# An antibody Fv against the helical face of a DUF721 protein

This site on a DUF721 domain-containing protein from Schleiferiaceae poses a problem of mixed chemistry. Its helices display aliphatic side chains and a tyrosine among charged residues, so a binder must cover a greasy surface without burying charges that have no partner.

Target sequence: MKRKNELSLGEVLQLLKKKYGWGDKMMEVAAKNAWYRILGPVAQNHTINISYERQTLTIHLNSSVLREELWMYKEKLIKAINEEIGQEEIVVKNIVLL

Starting Fv: VH: QVQLQQSGADLVRPGASVKLSCTASGFTITDYFMHWVKQRPEQGLEWIGRIELEIGEVKYAPKFQDKATLTADTSSNTAYLQLSSLTSEDTAVYYCGRGMGLDSWGQGTTLTVSS VL: DIVMTQSQKLMSTSVGDRVSITCKASQIIYFFFAWYQQKPGQSPKPLIYLADDRHTGVPDRFTGSGSGTDFTLTINNVQSDDLADYFCLQFNQDPLTFGAGTKLELK

All structures and binding outcomes here are computed predictions, with no affinity measurements behind them. Numbering is sequential along each chain rather than by an antibody scheme. Binder residues are labelled heavy-chain or light-chain, and the rest belong to the target.

## The helical face and its flanks

As a result of mutating light-chain aspartate 52 to phenylalanine, predicted affinity is lost. The aspartate forms a salt bridge with target Lys76, which the ring only grazes, and heavy-chain Met100 loses contact with target Tyr73. Removing the charge pair probably explains the cost.

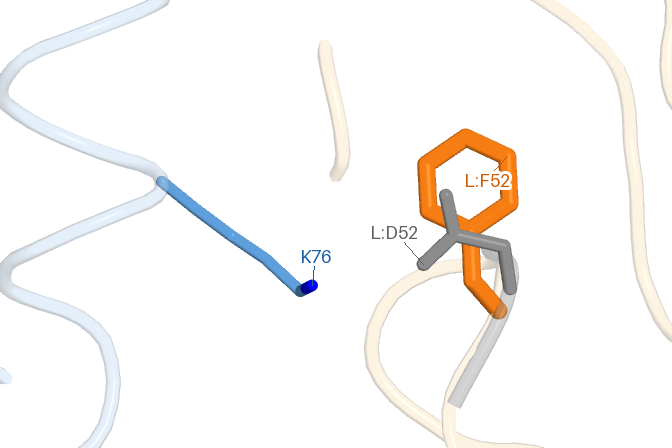
Light-chain aspartate 52 to phenylalanine beside target Lys76, with the old side chain gray, the new one orange and the target blue. Here and below, any dashes link polar atoms that lie close in one sampled model; the description keeps to bonds found in a majority of the models.

Assuming the binder acquires heavy-chain aspartate 31 to glutamine, glutamate 52 to phenylalanine and glycine 101 to tyrosine, the complex is expected to be less stable. Heavy-chain position 52 trades a hydrogen bond to target Ser63 and packing on Val65 for ring contacts with His46 and Ser63. Heavy-chain Gln31 reaches Val65, but heavy-chain Phe33 leaves it, and heavy-chain Tyr101 hardly meets Tyr73. The added bulk may unsettle the loops, though no single mutation can be blamed.

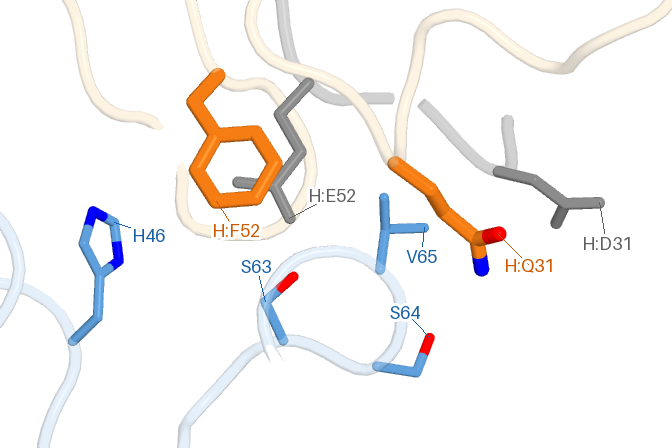
Heavy-chain glutamate 52 to phenylalanine and aspartate 31 to glutamine, with target His46, Ser63, Ser64 and Val65.

The light-chain phenylalanine 91 to leucine mutant is set against the best design so far, still the starting Fv, and its predicted binding is inferior. The phenylalanine rests against target Tyr73, whereas leucine finds no lasting contact, suggesting that the position needs the ring's reach.

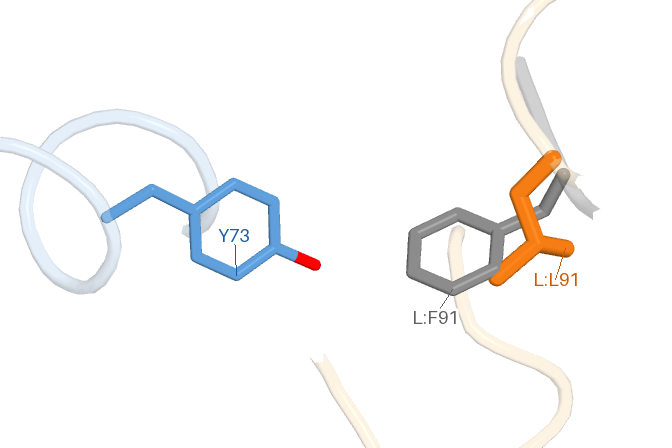
Light-chain phenylalanine 91 to leucine, with target Tyr73.

## The rims of the site

With heavy-chain isoleucine 55 to tyrosine and glycine 99 to aspartate, computed affinity falls. The tyrosine lies against target His46 and Asn62, which isoleucine only brushes. However, the aspartate puts a negative charge beside target Glu69, and heavy-chain Glu52 loses its hydrogen bond to Ser63. Repulsion may outweigh the added packing.

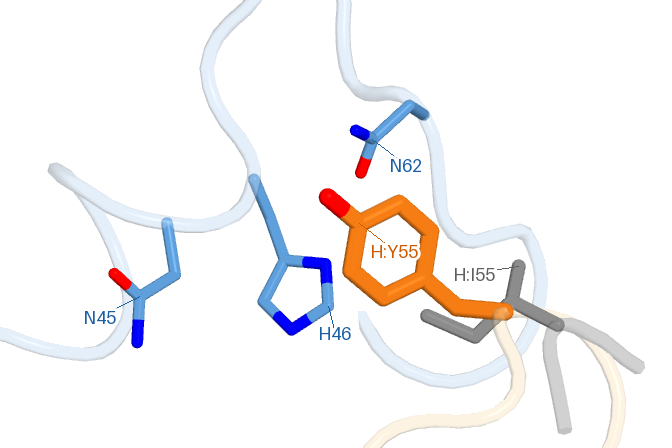
Heavy-chain isoleucine 55 to tyrosine, with target Asn45, His46 and Asn62.

If the binder takes on heavy-chain aspartate 31 to asparagine and light-chain tyrosine 30 to asparagine, the modelled complex is less stable. Heavy-chain position 31 stays marginal to target Val65. The light-chain tyrosine covers target Arg37, Ile38 and Glu84, and its replacement offers only a hydrogen bond to the Ile38 backbone, probably a poor return for that surface.

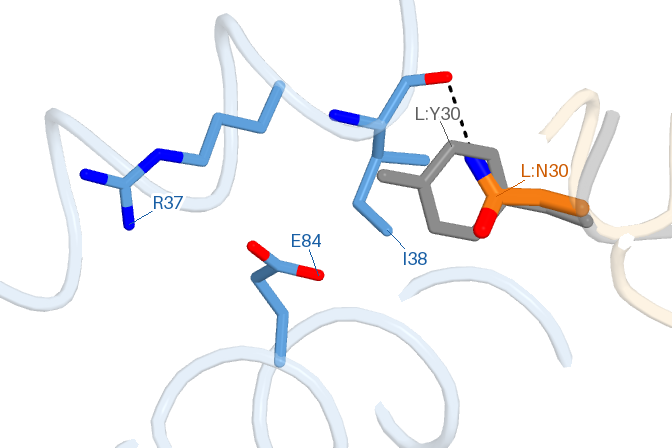
Light-chain tyrosine 30 to asparagine, with target Arg37, Ile38 and Glu84.

A mutant combining heavy-chain threonine 28 to serine, heavy-chain valine 58 to isoleucine and light-chain asparagine 92 to glutamine shows predicted binding superior to the best design so far. The asparagine hydrogen-bonds to the backbone of target Ile38, and the longer glutamine also reaches that of Arg37. Neither heavy-chain position holds a steady target contact, so the glutamine is the likeliest contributor, though it is not tested alone. All three mutations are carried forward.

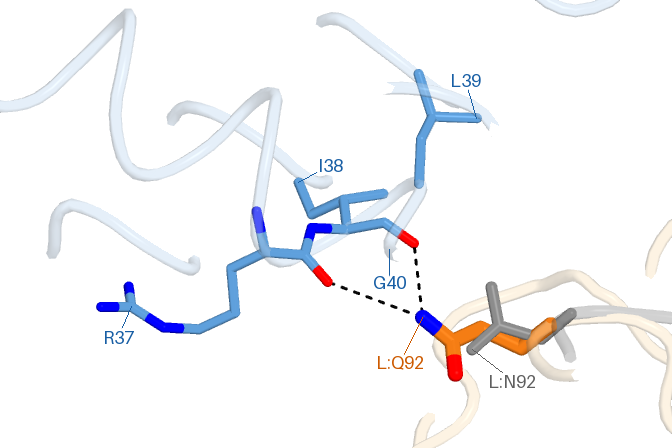
Light-chain asparagine 92 to glutamine, with target Arg37, Ile38, Leu39 and Gly40.

## Around target Glu69 and Tyr73

As a result of heavy-chain glutamate 54 to tyrosine, heavy-chain methionine 100 to leucine and light-chain aspartate 52 to leucine, predicted affinity drops sharply. The tyrosine contacts target Asn62 and Ser63 but gives up the glutamate's hydrogen bonds to Ser64. Flexible methionine spans target Leu66, Glu69 and Tyr73, while branched leucine keeps only Glu69. The light-chain mutation removes a salt bridge to Lys76. Each loss could contribute.

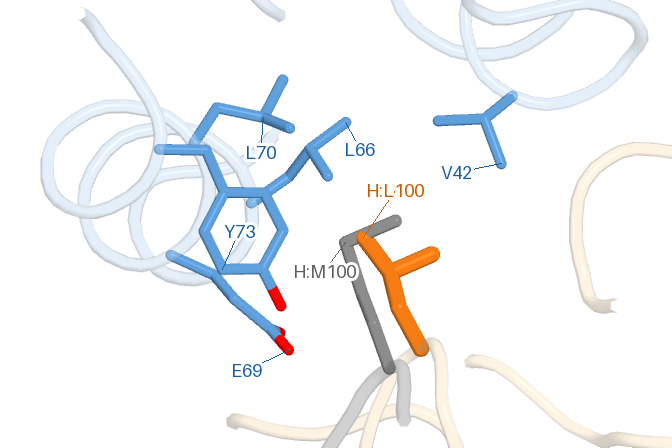
Heavy-chain methionine 100 to leucine, with target Val42, Leu66, Glu69, Leu70 and Tyr73.

Assuming the binder acquires heavy-chain glycine 99 to serine and light-chain phenylalanine 33 to leucine, the complex is predicted to be more stable. Direct contacts do not explain this: the serine, like glycine, only skims target Glu69, and neither light-chain residue engages the target steadily. Elsewhere, heavy-chain Glu57 gains packing on Asn45 and heavy-chain Met100 on Val42, perhaps because the loops settle differently. Both mutations are kept.

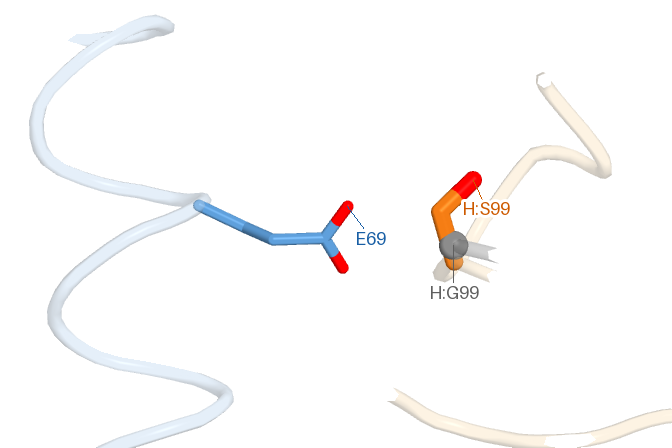
Heavy-chain glycine 99 to serine, with target Glu69.

Set against the best design so far, the mutant with heavy-chain isoleucine 55 to phenylalanine, light-chain phenylalanine 31 to proline and light-chain tyrosine 49 to isoleucine is far inferior in modelled binding. Light-chain Phe31 covers target Tyr73, Lys76, Leu77 and Ala80, but proline retains only Lys76 and Ala80. Light-chain Tyr49, a framework residue, packs against and hydrogen-bonds to Tyr73, which isoleucine scarcely reaches. Heavy-chain position 55 keeps Asn62 and shifts from His46 to Ser63. Uncovering Tyr73 is plausibly the main harm.

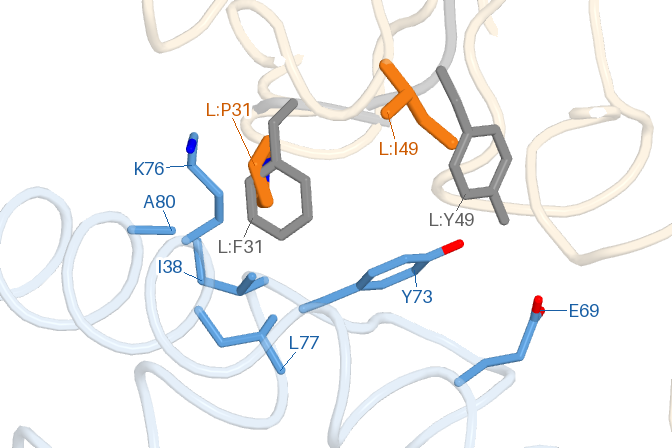
Light-chain phenylalanine 31 to proline and tyrosine 49 to isoleucine, with target Tyr73, Lys76, Leu77 and Ala80.

## Polar contacts of CDR-H2 and CDR-L2

With heavy-chain glutamate 57 to tyrosine, predicted affinity is neither gained nor lost. The glutamate's hydrogen bonds to target Asn45 and His46 disappear, and the ring merely grazes Asn45. New hydrogen bonds from heavy-chain Glu52 to His46 and heavy-chain Glu54 to Ser63 may compensate. The mutation is not kept.

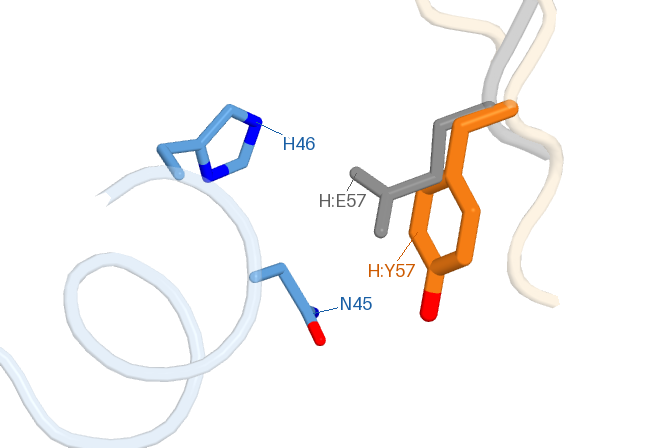
Heavy-chain glutamate 57 to tyrosine, with target Asn45 and His46.

Should the binder instead acquire heavy-chain glutamate 57 to asparagine, the complex is expected to be about as stable as before. The shorter amide hardly reaches target Asn45 or His46, and the same substitute hydrogen bonds appear. Glutamate stays, although its contacts seem replaceable.

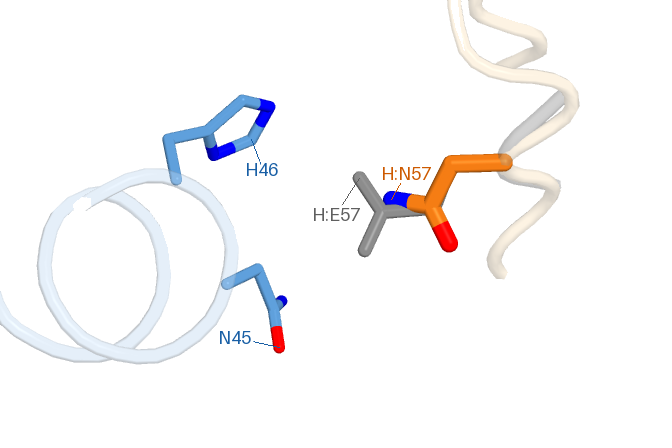
Heavy-chain glutamate 57 to asparagine, with target Asn45 and His46.

The light-chain aspartate 53 to glutamate mutant is essentially indistinguishable from the best design so far in computed binding. Both acids form a salt bridge with target Lys76, and the longer one adds packing there without evident benefit. Length seems to matter little while the charge remains, and aspartate is retained.

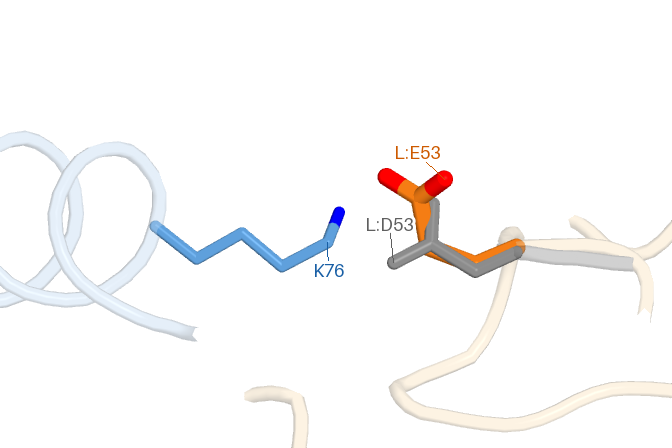
Light-chain aspartate 53 to glutamate, with target Lys76.

## The nonpolar surfaces at target Ile38, Tyr73 and Val65

As a result of light-chain tyrosine 30 to phenylalanine and phenylalanine 31 to aspartate, much predicted affinity is lost. Light-chain Phe30 preserves the tyrosine's packing but cannot hydrogen-bond to target Glu84. Light-chain Asp31 still touches Tyr73 and hydrogen-bonds to it, yet abandons Lys76, Leu77 and Ala80. Heavy-chain Met100 also loses packing on Val42, Leu66 and Glu69. Replacing a ring with a charge on this largely nonpolar patch is probably the greater cost.

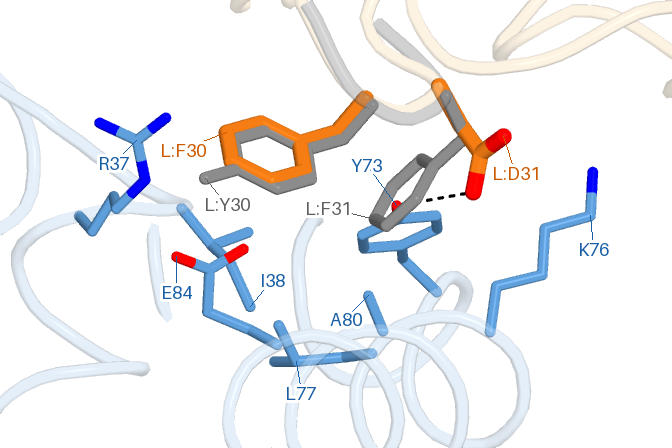
Light-chain tyrosine 30 to phenylalanine and phenylalanine 31 to aspartate, with target Ile38, Tyr73, Lys76, Leu77, Ala80 and Glu84.

Given light-chain phenylalanine 32 to valine, tyrosine 49 to phenylalanine and aspartate 94 to leucine, the modelled complex is far less stable. Light-chain Phe32 bridges target Ile38, Leu39 and Tyr73, whereas valine only brushes Ile38. Light-chain Phe49 stays against Tyr73 without the hydrogen bond, and heavy-chain contacts with Val65 and Leu66 are lost. New packing of light-chain Leu94 on Pro41 apparently cannot make up the difference.

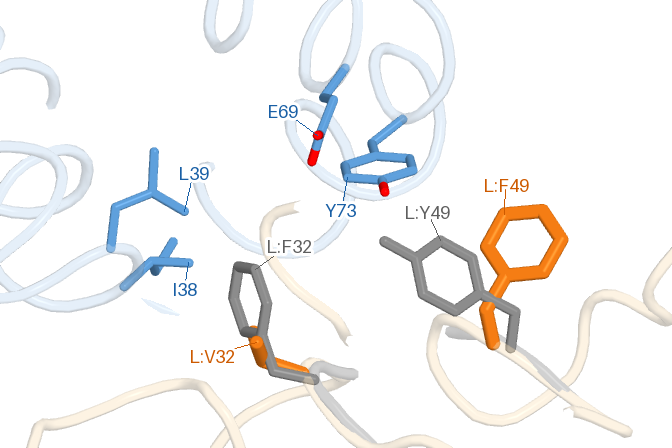
Light-chain phenylalanine 32 to valine and tyrosine 49 to phenylalanine, with target Ile38, Leu39, Glu69 and Tyr73.

The heavy-chain glutamate 52 to leucine mutant is set against the best design so far, and its predicted binding is superior. By this stage the glutamate only skims target His46, Ser63 and Val65, while leucine settles against Val65. Heavy-chain Glu54 gains a hydrogen bond to Ser63 and packing on Val65, and heavy-chain Met100 reaches Leu70, although some contacts with Asn45 and His46 lapse. A medium aliphatic side chain seems to suit Val65, which the phenylalanine in the earlier combined mutant misses. The leucine is kept.

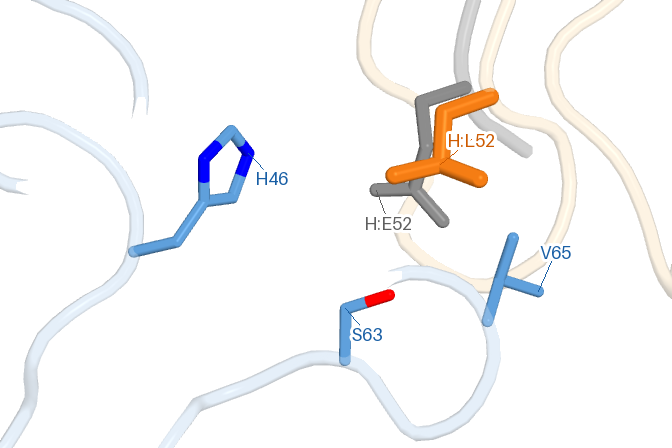
Heavy-chain glutamate 52 to leucine, with target His46, Ser63 and Val65.

## The whole interface

The best design overall carries heavy-chain Ser28, Leu52, Ile58 and Ser99 with light-chain Leu33 and Gln92. It is predicted to bind far better than the starting Fv, and its interface is modelled with confidence.

Final Fv: VH: QVQLQQSGADLVRPGASVKLSCTASGFSITDYFMHWVKQRPEQGLEWIGRILLEIGEIKYAPKFQDKATLTADTSSNTAYLQLSSLTSEDTAVYYCGRSMGLDSWGQGTTLTVSS VL: DIVMTQSQKLMSTSVGDRVSITCKASQIIYFFLAWYQQKPGQSPKPLIYLADDRHTGVPDRFTGSGSGTDFTLTINNVQSDDLADYFCLQFQQDPLTFGAGTKLELK

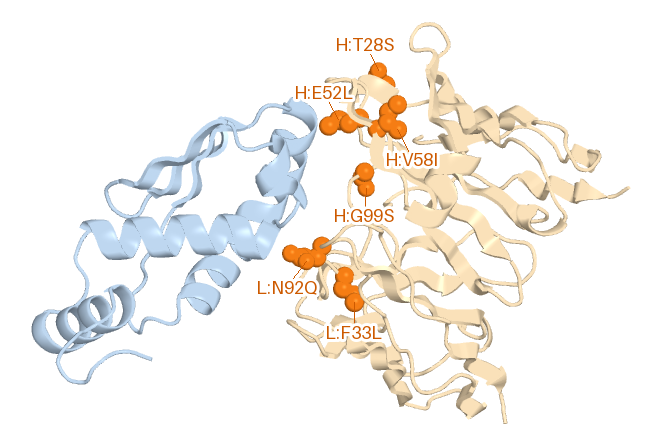
The final complex, with the target pale blue, the binder pale orange and side chains that differ from the start as orange spheres.

The predictions favor aromatic rings at light-chain positions 30, 31, 32 and 91, covering the region around target Ile38 and Tyr73, with light-chain Tyr49 left in place. They also favor acids at light-chain 52 and 53 beside Lys76, and glutamine at light-chain 92 to reach the backbone of Arg37 and Ile38.

On the other side, they favor heavy-chain Leu52 and Phe33 against target Val65, heavy-chain Glu54 for hydrogen bonds around Ser63 and Ser64, and heavy-chain Met100 along the helix from Leu66 to Tyr73. Heavy-chain position 57 tolerates both replacements tried.

Single mutants argue against shrinking light-chain Phe91 or making light-chain Asp52 hydrophobic. Combined mutants argue, less conclusively for any one position, against removing the other contacting light-chain rings, crowding the heavy-chain loops with new aromatics, or placing an acid beside target Glu69.